Mutating a minibinder against a bacterial PIN domain-containing protein

The target is a bacterial PIN domain-containing protein: MKLPCQTVFVDTSFLVALLRRNDSDHAKALTLYQRVKAEKVRKMTSEYVLLELGNGLSRLGVRRLAVDFFNQIYQDNRFEIVPATTVLFTEALALFKARPDKEWGLVDCTSFIIMQKYKVDTALSADHHFRQAGFCTLLLED

The starting binder, which serves as the first parent: KYFFYTEGEIDEMFEKFKKYIKNNPDYPPNLSDDDIYIAFMMFFMFYDGDDDDDVLLLFRRLLRR

Backbone model:
Amino acid sequence: MKLPCQTVFVDTSFLVALLRRNDSDHAKALTLYQRVKAEKVRKMTSEYVLLELGNGLSRLGVRRLAVDFFNQIYQDNRFEIVPATTVLFTEALALFKARPDKEWGLVDCTSFIIMQKYKVDTALSADHHFRQAGFCTLLLED
Amino acid sequence: KYFFYTEGEIDEMFEKFKKYIKNNPDYPPNLSDDDIYIAFMMFFMFYDGDDDDDVLLLFRRLLRR
Repeated sequence: MKLPCQTVFVDTSFLVALLRRNDSDHAKALTLYQRVKAEKVRKMTSEYVLLELGNGLSRLGVRRLAVDFFNQIYQDNRFEIVPATTVLFTEALALFKARPDKEWGLVDCTSFIIMQKYKVDTALSADHHFRQAGFCTLLLED
Repeated sequence: KYFFYTEGEIDEMFEKFKKYIKNNPDYPPNLSDDDIYIAFMMFFMFYDGDDDDDVLLLFRRLLRR
């Protein structure tokens, strides 16, 4: 199946699904990631996502692996990493405050702001909040 | 709809990676298979998928710090 886009935003939930063999979405995440590579779709993520991932990989057994991952992804030109900035944080916090009716995490809000600014309409995510925000969400599509 | 690697091919790559990690004195000898798999998938994310059977050199290059 051909992917419907030239750029995808990579969310924390997708990275967790890809990295953990026992994640219920692992097989689907692995298949999708191979398709992204084969179709040369650009991969965008943010330092907010990387911060969230790194926090989840902080236990002593895997901390070195997280450091190695960060060194690799910052050097790989196939990944575009949007820097964390006060402007993005402030805009995400404003969105977070404006939607008390949603259970969107603050990192999700940073991702939505970034996707809007860069006109990226498709996410690699298992998080249904991306679909609620109006984005195509590949891991949730069958 | 052809995937780049089958699940069997991924498993084979993982077993080679696991042997490399367990034989590498820079890594703790008691890493769980689950933790080694996380490392393997991190490597896989950046791997180009060459026909080259010299996967061990790729592991060394990507894991060197």

Every structure and every judgement about binding here comes from computation, not from experiment.

Variant 1. F3Y/Y5W leaves predicted binding about the same, and the parent is kept. Both mutations lie in the binder's N-terminal loop. Y3 just grazes target Q34, where F3 has no steady contact. Position 5 hydrogen-bonds to Q34 through the backbone, which tryptophan can do as well as tyrosine.

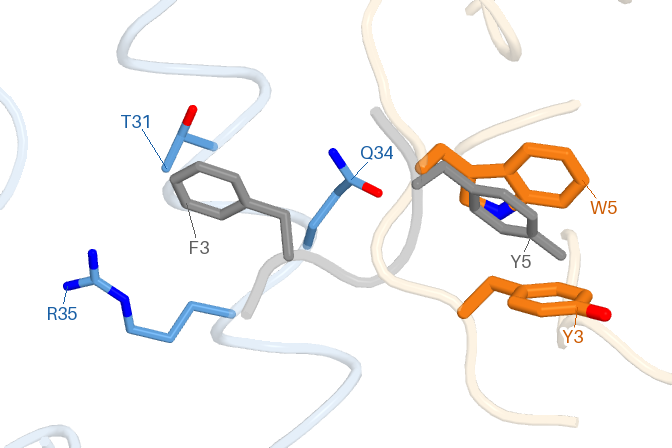
F3Y/Y5W beside target T31, Q34 and R35, with old side chains in gray, new ones in orange and target residues in blue. Each close-up shows one of several predicted models, with close polar atoms joined by dashes; some don't hold up in repeat predictions, and the text doesn't count them.

Variant 2. Y37E/R65N is predicted to weaken binding. In binder helix 2, Y37 lies against target R21 and H26 and hydrogen-bonds to the histidine, whereas glutamate keeps only the R21 contact. At the binder's C-terminus, position 65 trades a glancing contact with target D68 for one with Q75. Losing the ring and hydroxyl at H26 seems the likelier cause, although neither mutation is tested alone.

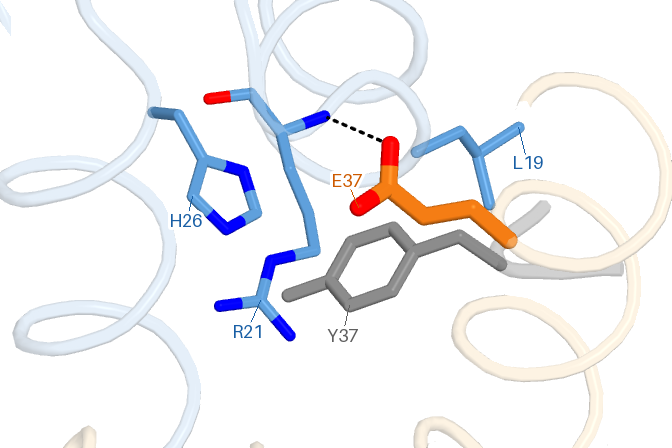
Y37E with target L19, R21 and H26.

Variant 3. With F4M/D48E, the modelled interface is about as good as the parent's. In the binder's loops, M4 touches target R35 as well as Q34, and E48 preserves the salt bridge to target R78 while also resting against it. Binder D26 and Y27 pick up contacts with target R64, but extra contacts need not bring a predicted gain, and the parent stays.

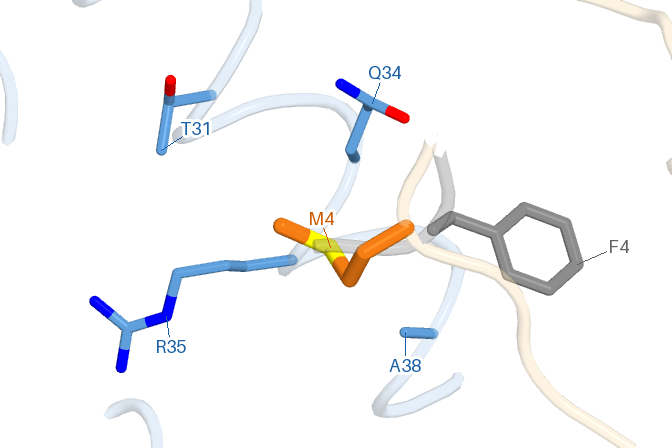
F4M near target T31, Q34, R35 and A38.

Variant 4. M42K/F46L brings a large predicted loss, and the binder can no longer be placed reliably on the target. In the parent's helix 2, M42 sits among target L19, L65 and F69, while F46 meets target F69, Q72, I73, D76 and F79. Burying a lysine's charge among hydrocarbon side chains is usually costly, and leucine fills less space than phenylalanine. Either could contribute, but there are no trustworthy new contacts to inspect.

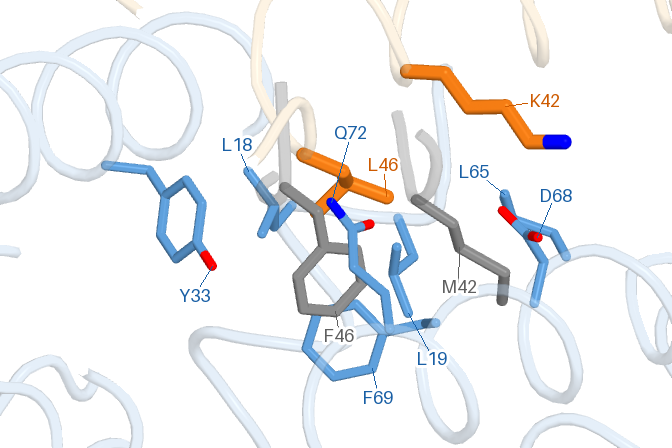
M42K/F46L with target L18, L19, Y33, L65, D68, F69 and Q72.

Variant 5. F3S/Y5H makes no appreciable difference to predicted binding and is not carried forward. S3 brushes target Q34, H5 retains the backbone hydrogen bond to it, and binder Y27 comes against target R64. Together with variant 1, this suggests that positions 3 and 5 accept quite different side chains.

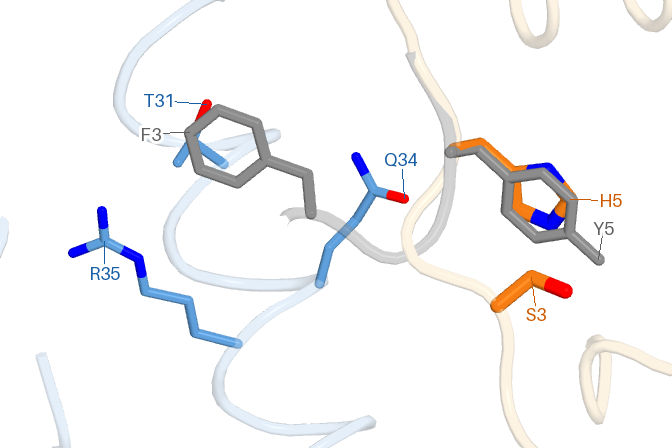
F3S/Y5H alongside target T31, Q34 and R35.

Variant 6. After F4E/R65Q, predicted binding is essentially unchanged, so the parent remains. Glutamate leans on target Q34 as the phenylalanine does, and binder position 65 shifts its faint contact from target D68 to Q72. In this parent, neither the ring at position 4 nor the last arginine appears essential.

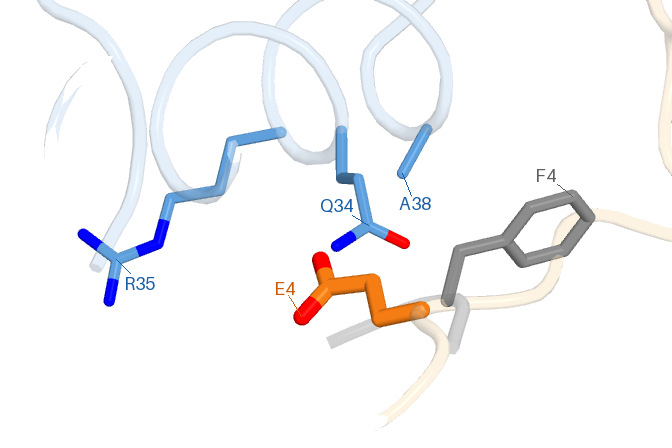
F4E next to target Q34, R35 and A38.

Variant 7. With Y37E/A39I, the modelled interface deteriorates sharply. E37 forms a salt bridge with target R21 but gives up H26, and I39 touches target L65 as alanine does. Although the loop before binder helix 2 gains contacts, binder M41 loses target L18 and H26, and binder M42 loses target L65. The loss exceeds that of variant 2, which also carries Y37E, so the bulky, branched isoleucine may keep the helix from seating closely.

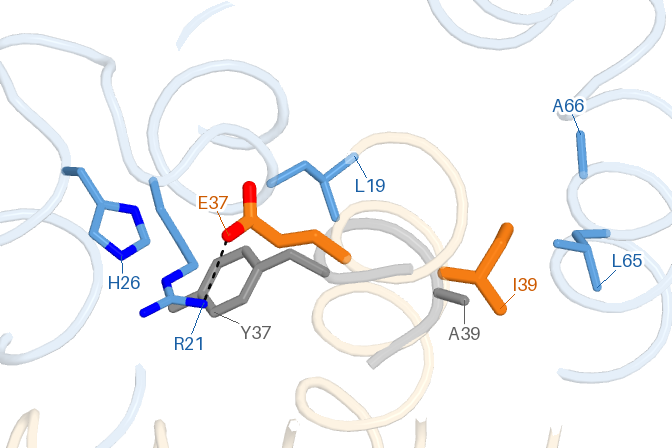
Y37E/A39I with target L19, R21, H26, L65 and A66.

Variant 8. Y27F/M42L is predicted to strengthen binding and becomes the parent. In the loop before binder helix 2, Y27 has no steady contact, but F27 lies against target R64 and L65. L42 keeps methionine's contacts with target L19 and F69 and exchanges L65 for A66. Nearby, binder L31 gains target G61 and V62, while binder D35 moves from target R59 and V62 to L60. Removing a hydroxyl may help the ring settle on a nonpolar surface, and leucine stays hydrophobic with less flexibility than methionine. The credit cannot be divided between them.

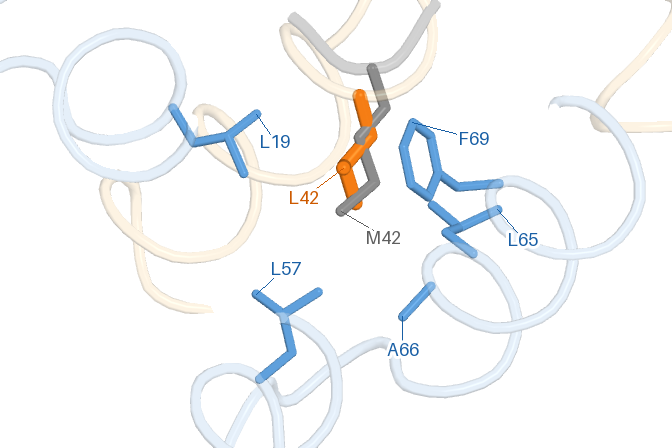
M42L among target L19, L57, L65, A66 and F69.

Variant 9. For F4D/Y47Q, predicted binding is much weaker. In this parent F4 spans target T31, Q34 and R35, whereas the short aspartate reaches only Q34. Q47, just after binder helix 2, keeps the backbone hydrogen bond to target K37, and the contacts of binder L31 and D35 rearrange. Lost packing at position 4 may matter, yet glutamate is tolerated there in variant 6, so the contacts do not fully explain the size of this loss.

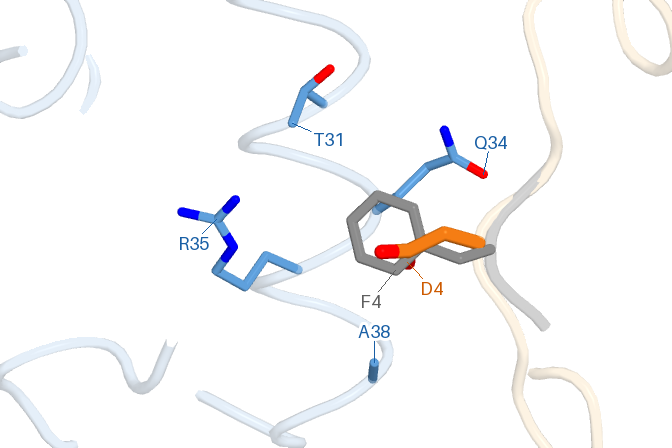
F4D beside target T31, Q34, R35 and A38.

Variant 10. Y5L/F59Y yields a predicted gain, and both mutations join Y27F/M42L in the parent. In binder helix 3, F59 has no steady partner, but Y59 rests against target L65 and D68 and hydrogen-bonds to the aspartate. L5 simply keeps the backbone bond to target Q34. Binder D26 and D35 form salt bridges with target R64 and R59 respectively, and binder P28 meets target G61, while some contacts of binder L31 and D35 disappear. A hydroxyl donating to a carboxylate is a plausible source of the gain, though F59Y is not tested alone.

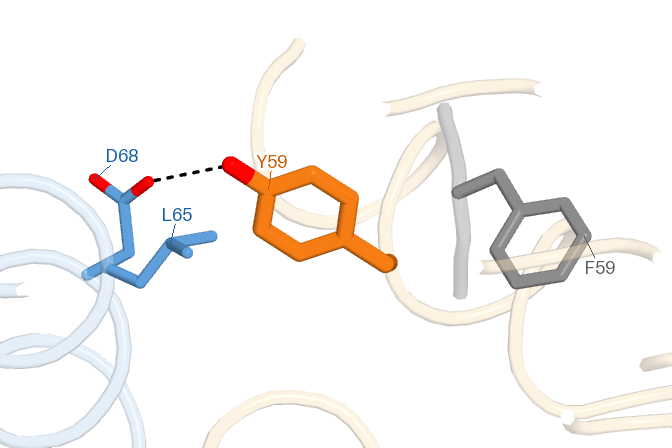
F59Y with target L65 and D68, with the old binder superimposed on the new pose.

Variant 11. Y47W/D51E leaves the modelled interface on a par with the parent's and is not adopted. W47 keeps the backbone hydrogen bond to target K37, an interaction that needs no particular side chain. Position 51, in the same binder loop, has no steady target contact with either acidic residue.

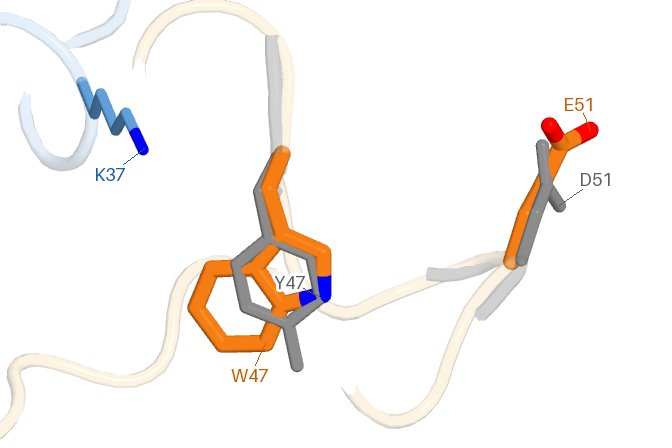
Y47W/D51E shown with target K37.

Variant 12. D26W/F46E is predicted to weaken binding greatly. W26 only skims target R64, losing the salt bridge, and its binder neighbours F27 and P28 lose contacts too. E46 still touches target F69 and Q72, but loses I73, F79 and the backbone bond to R78, and brings a negative charge close to target D76. Charge repulsion and poorer hydrophobic packing probably add to the disruption in the loop.

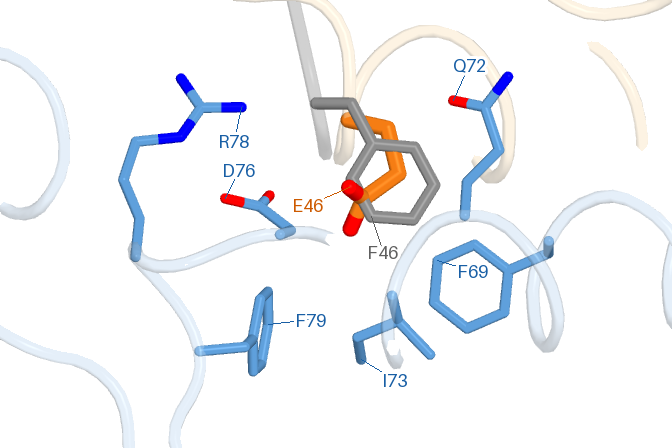
F46E among target F69, Q72, I73, D76, R78 and F79.

Variant 13. D26E/F27V produces a large predicted loss. E26 has the same charge as aspartate, yet the salt bridge to target R64 dwindles to a marginal contact. V27 holds neither target R64 nor L65, and binder Y59 loses its hydrogen bond to target D68. This loop appears to depend on side-chain reach and shape as well as on charge and hydrophobicity.

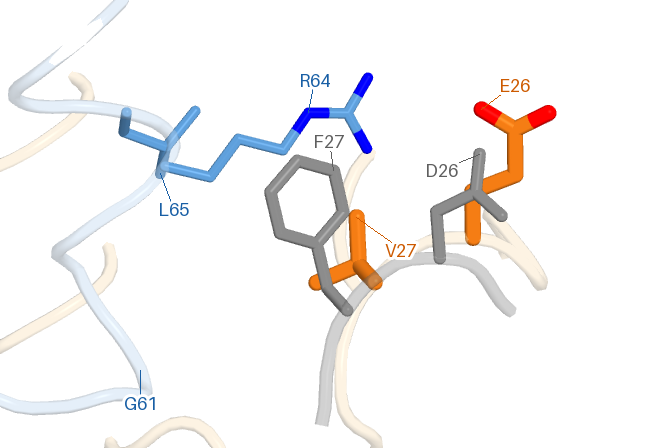
D26E/F27V near target G61, R64 and L65.

Variant 14. With F46L/Y47A, predicted binding is weaker. Leucine keeps most of the partners of F46, losing target D76, and A47 retains the backbone bond to target K37. However, binder M45 loses target F69 and F79, and the F44 side chain no longer rests on target K37. The aromatic residues at the end of helix 2 may help position their neighbours, though either mutation could be responsible.

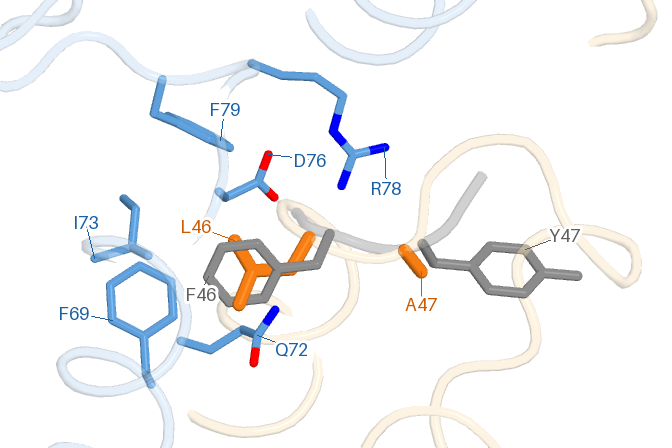
F46L/Y47A with target F69, Q72, I73, D76, R78 and F79.

Variant 15. F43M/L57S is predicted to leave binding much as it is, and the parent stands. In binder helix 2, M43 keeps target D68 and F69 but lets go of L65, so a flexible hydrophobic side chain seems an adequate substitute for this ring. Position 57, in binder helix 3, has no steady target contact before or after.

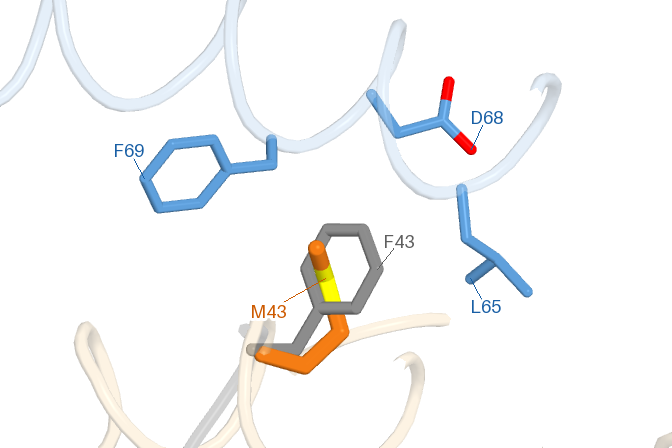
F43M beside target L65, D68 and F69.

Variant 16. Under F46H/Y59R, the modelled interface deteriorates markedly. H46 touches target D68 and Q72 and hydrogen-bonds to the D68 backbone, leaving the hydrophobic F69, I73 and F79. R59 loses the tyrosine's hold on target L65 and D68. Histidine is probably too polar for the site that phenylalanine occupies, and the arginine shows that an opposite charge does not guarantee a salt bridge.

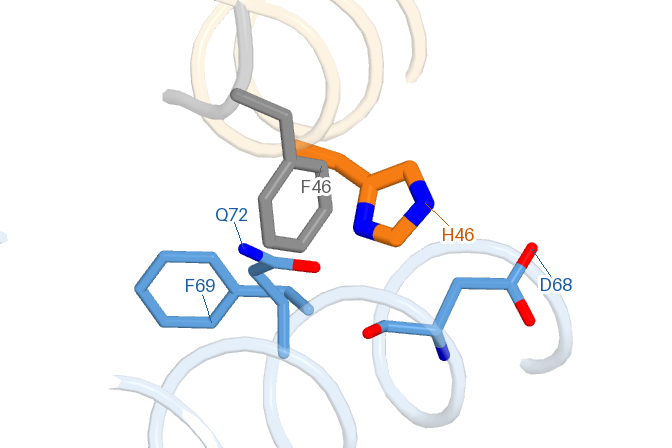
F46H with target D68, F69 and Q72, with the old binder overlaid on the new pose.

Variant 17. I38L/M41N results in a predicted loss. Both positions lie in binder helix 2, where L38 keeps target L19 and adds L57, while N41 keeps target L19 but loses L18. A short, polar amide is a poor match for leucine side chains, which may outweigh any benefit at position 38.

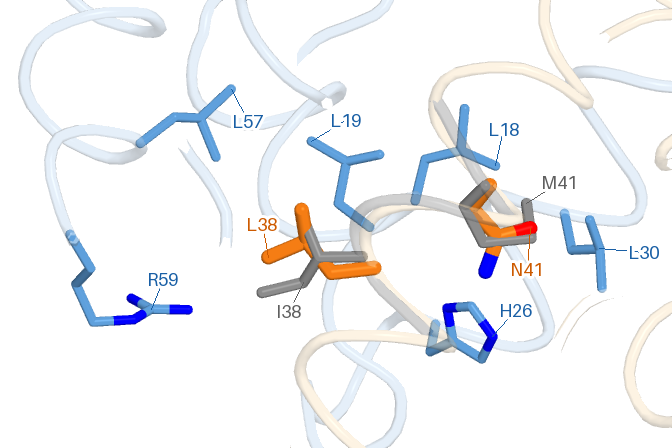
I38L/M41N with target L18, L19, H26, L30, L57 and R59.

Variant 18. For A39K/F44Y, predicted binding is far weaker. K39 exchanges alanine's contact with target L65 for a salt bridge to D68, and Y44 adds a hydrogen bond to the backbone of target L30. These look attractive individually, but the binder shifts, and its D26 and F27 lose their hold on the patch formed by target R64 and L65. As in variant 7, a larger residue at position 39 may displace helix 2, although the new hydroxyl could also play a part.

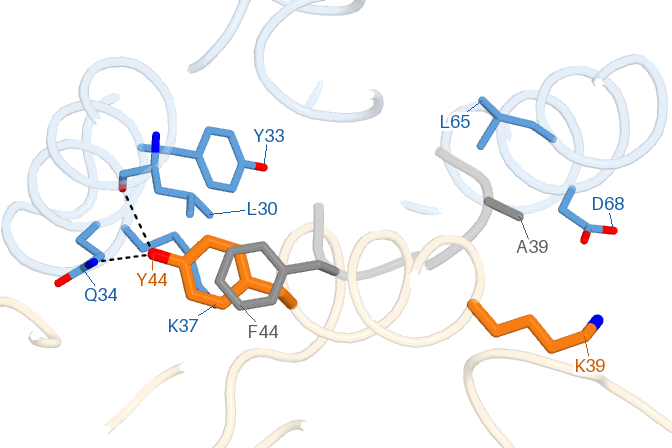
A39K/F44Y with target L30, Y33, Q34, K37, L65 and D68.

Variant 19. F3N/F46R is predicted to weaken binding. N3 loses only a slight contact with target Q34. R46 lies along target F69, Q72 and I73, hydrogen-bonds to Q72 and forms a salt bridge with D76, but loses F79 and approaches the like charge of R78. The salt bridges of binder D26 and D35 also disappear. Arginine's long chain seems to replace the ring only in part.

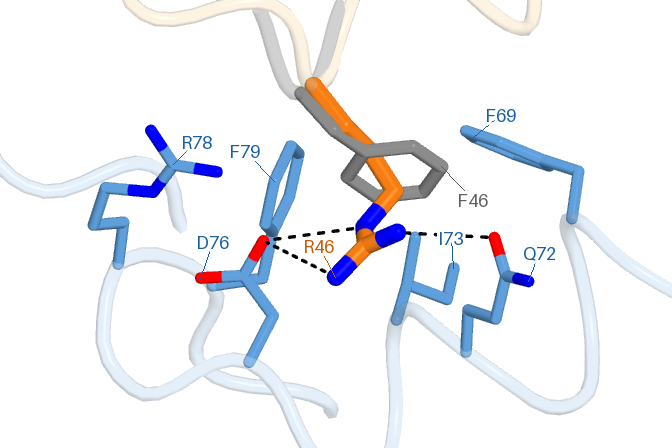
F46R among target F69, Q72, I73, D76, R78 and F79.

The best design overall is variant 10, which carries Y5L/Y27F/M42L/F59Y. Its interface is modelled with confidence, and its predicted binding is much stronger than that of the starting binder.

Its sequence: KYFFLTEGEIDEMFEKFKKYIKNNPDFPPNLSDDDIYIAFMLFFMFYDGDDDDDVLLLYRRLLRR

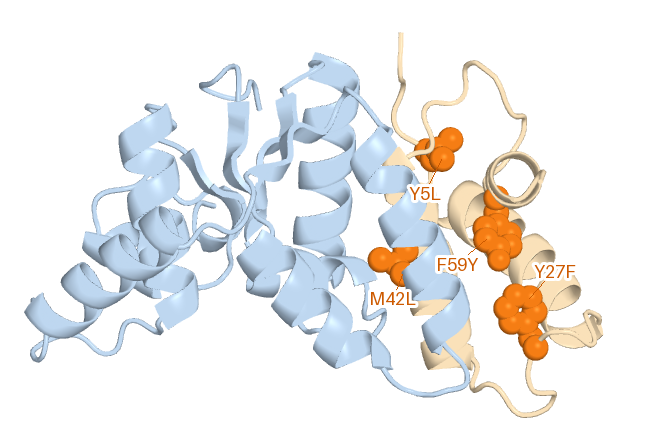
The whole final complex, with the target in pale blue, the binder in pale orange and side chains that differ from the start as orange spheres.

Against this target, the predictions favor a closely seated hydrophobic face on binder helix 2. Binder M41, L42, M45 and F46 together cover target L15, L18, L19, Y33, L57, F69, I73 and F79, although M45 is never varied. Phenylalanine is the preferred residue at position 46, since every variant replacing it fares worse, always with a second mutation present. The models also favor nonpolar side chains at 41 and 42, a small alanine at 39 against target L65, and tyrosine at 37 beside target R21 and H26.

Around this core, the favored binder has phenylalanine at 27 against target R64 and L65, aspartate at 26 paired with R64, and tyrosine at 59 hydrogen-bonded to target D68. Binder positions 3, 5, 43, 48, 51, 57 and 65 tolerate at least some substitution, while the evidence at 4 and 47 is mixed. The predictions argue against charged or polar residues in the hydrophobic core, added bulk at 39, and new salt bridges or hydrogen bonds that come at the cost of existing packing.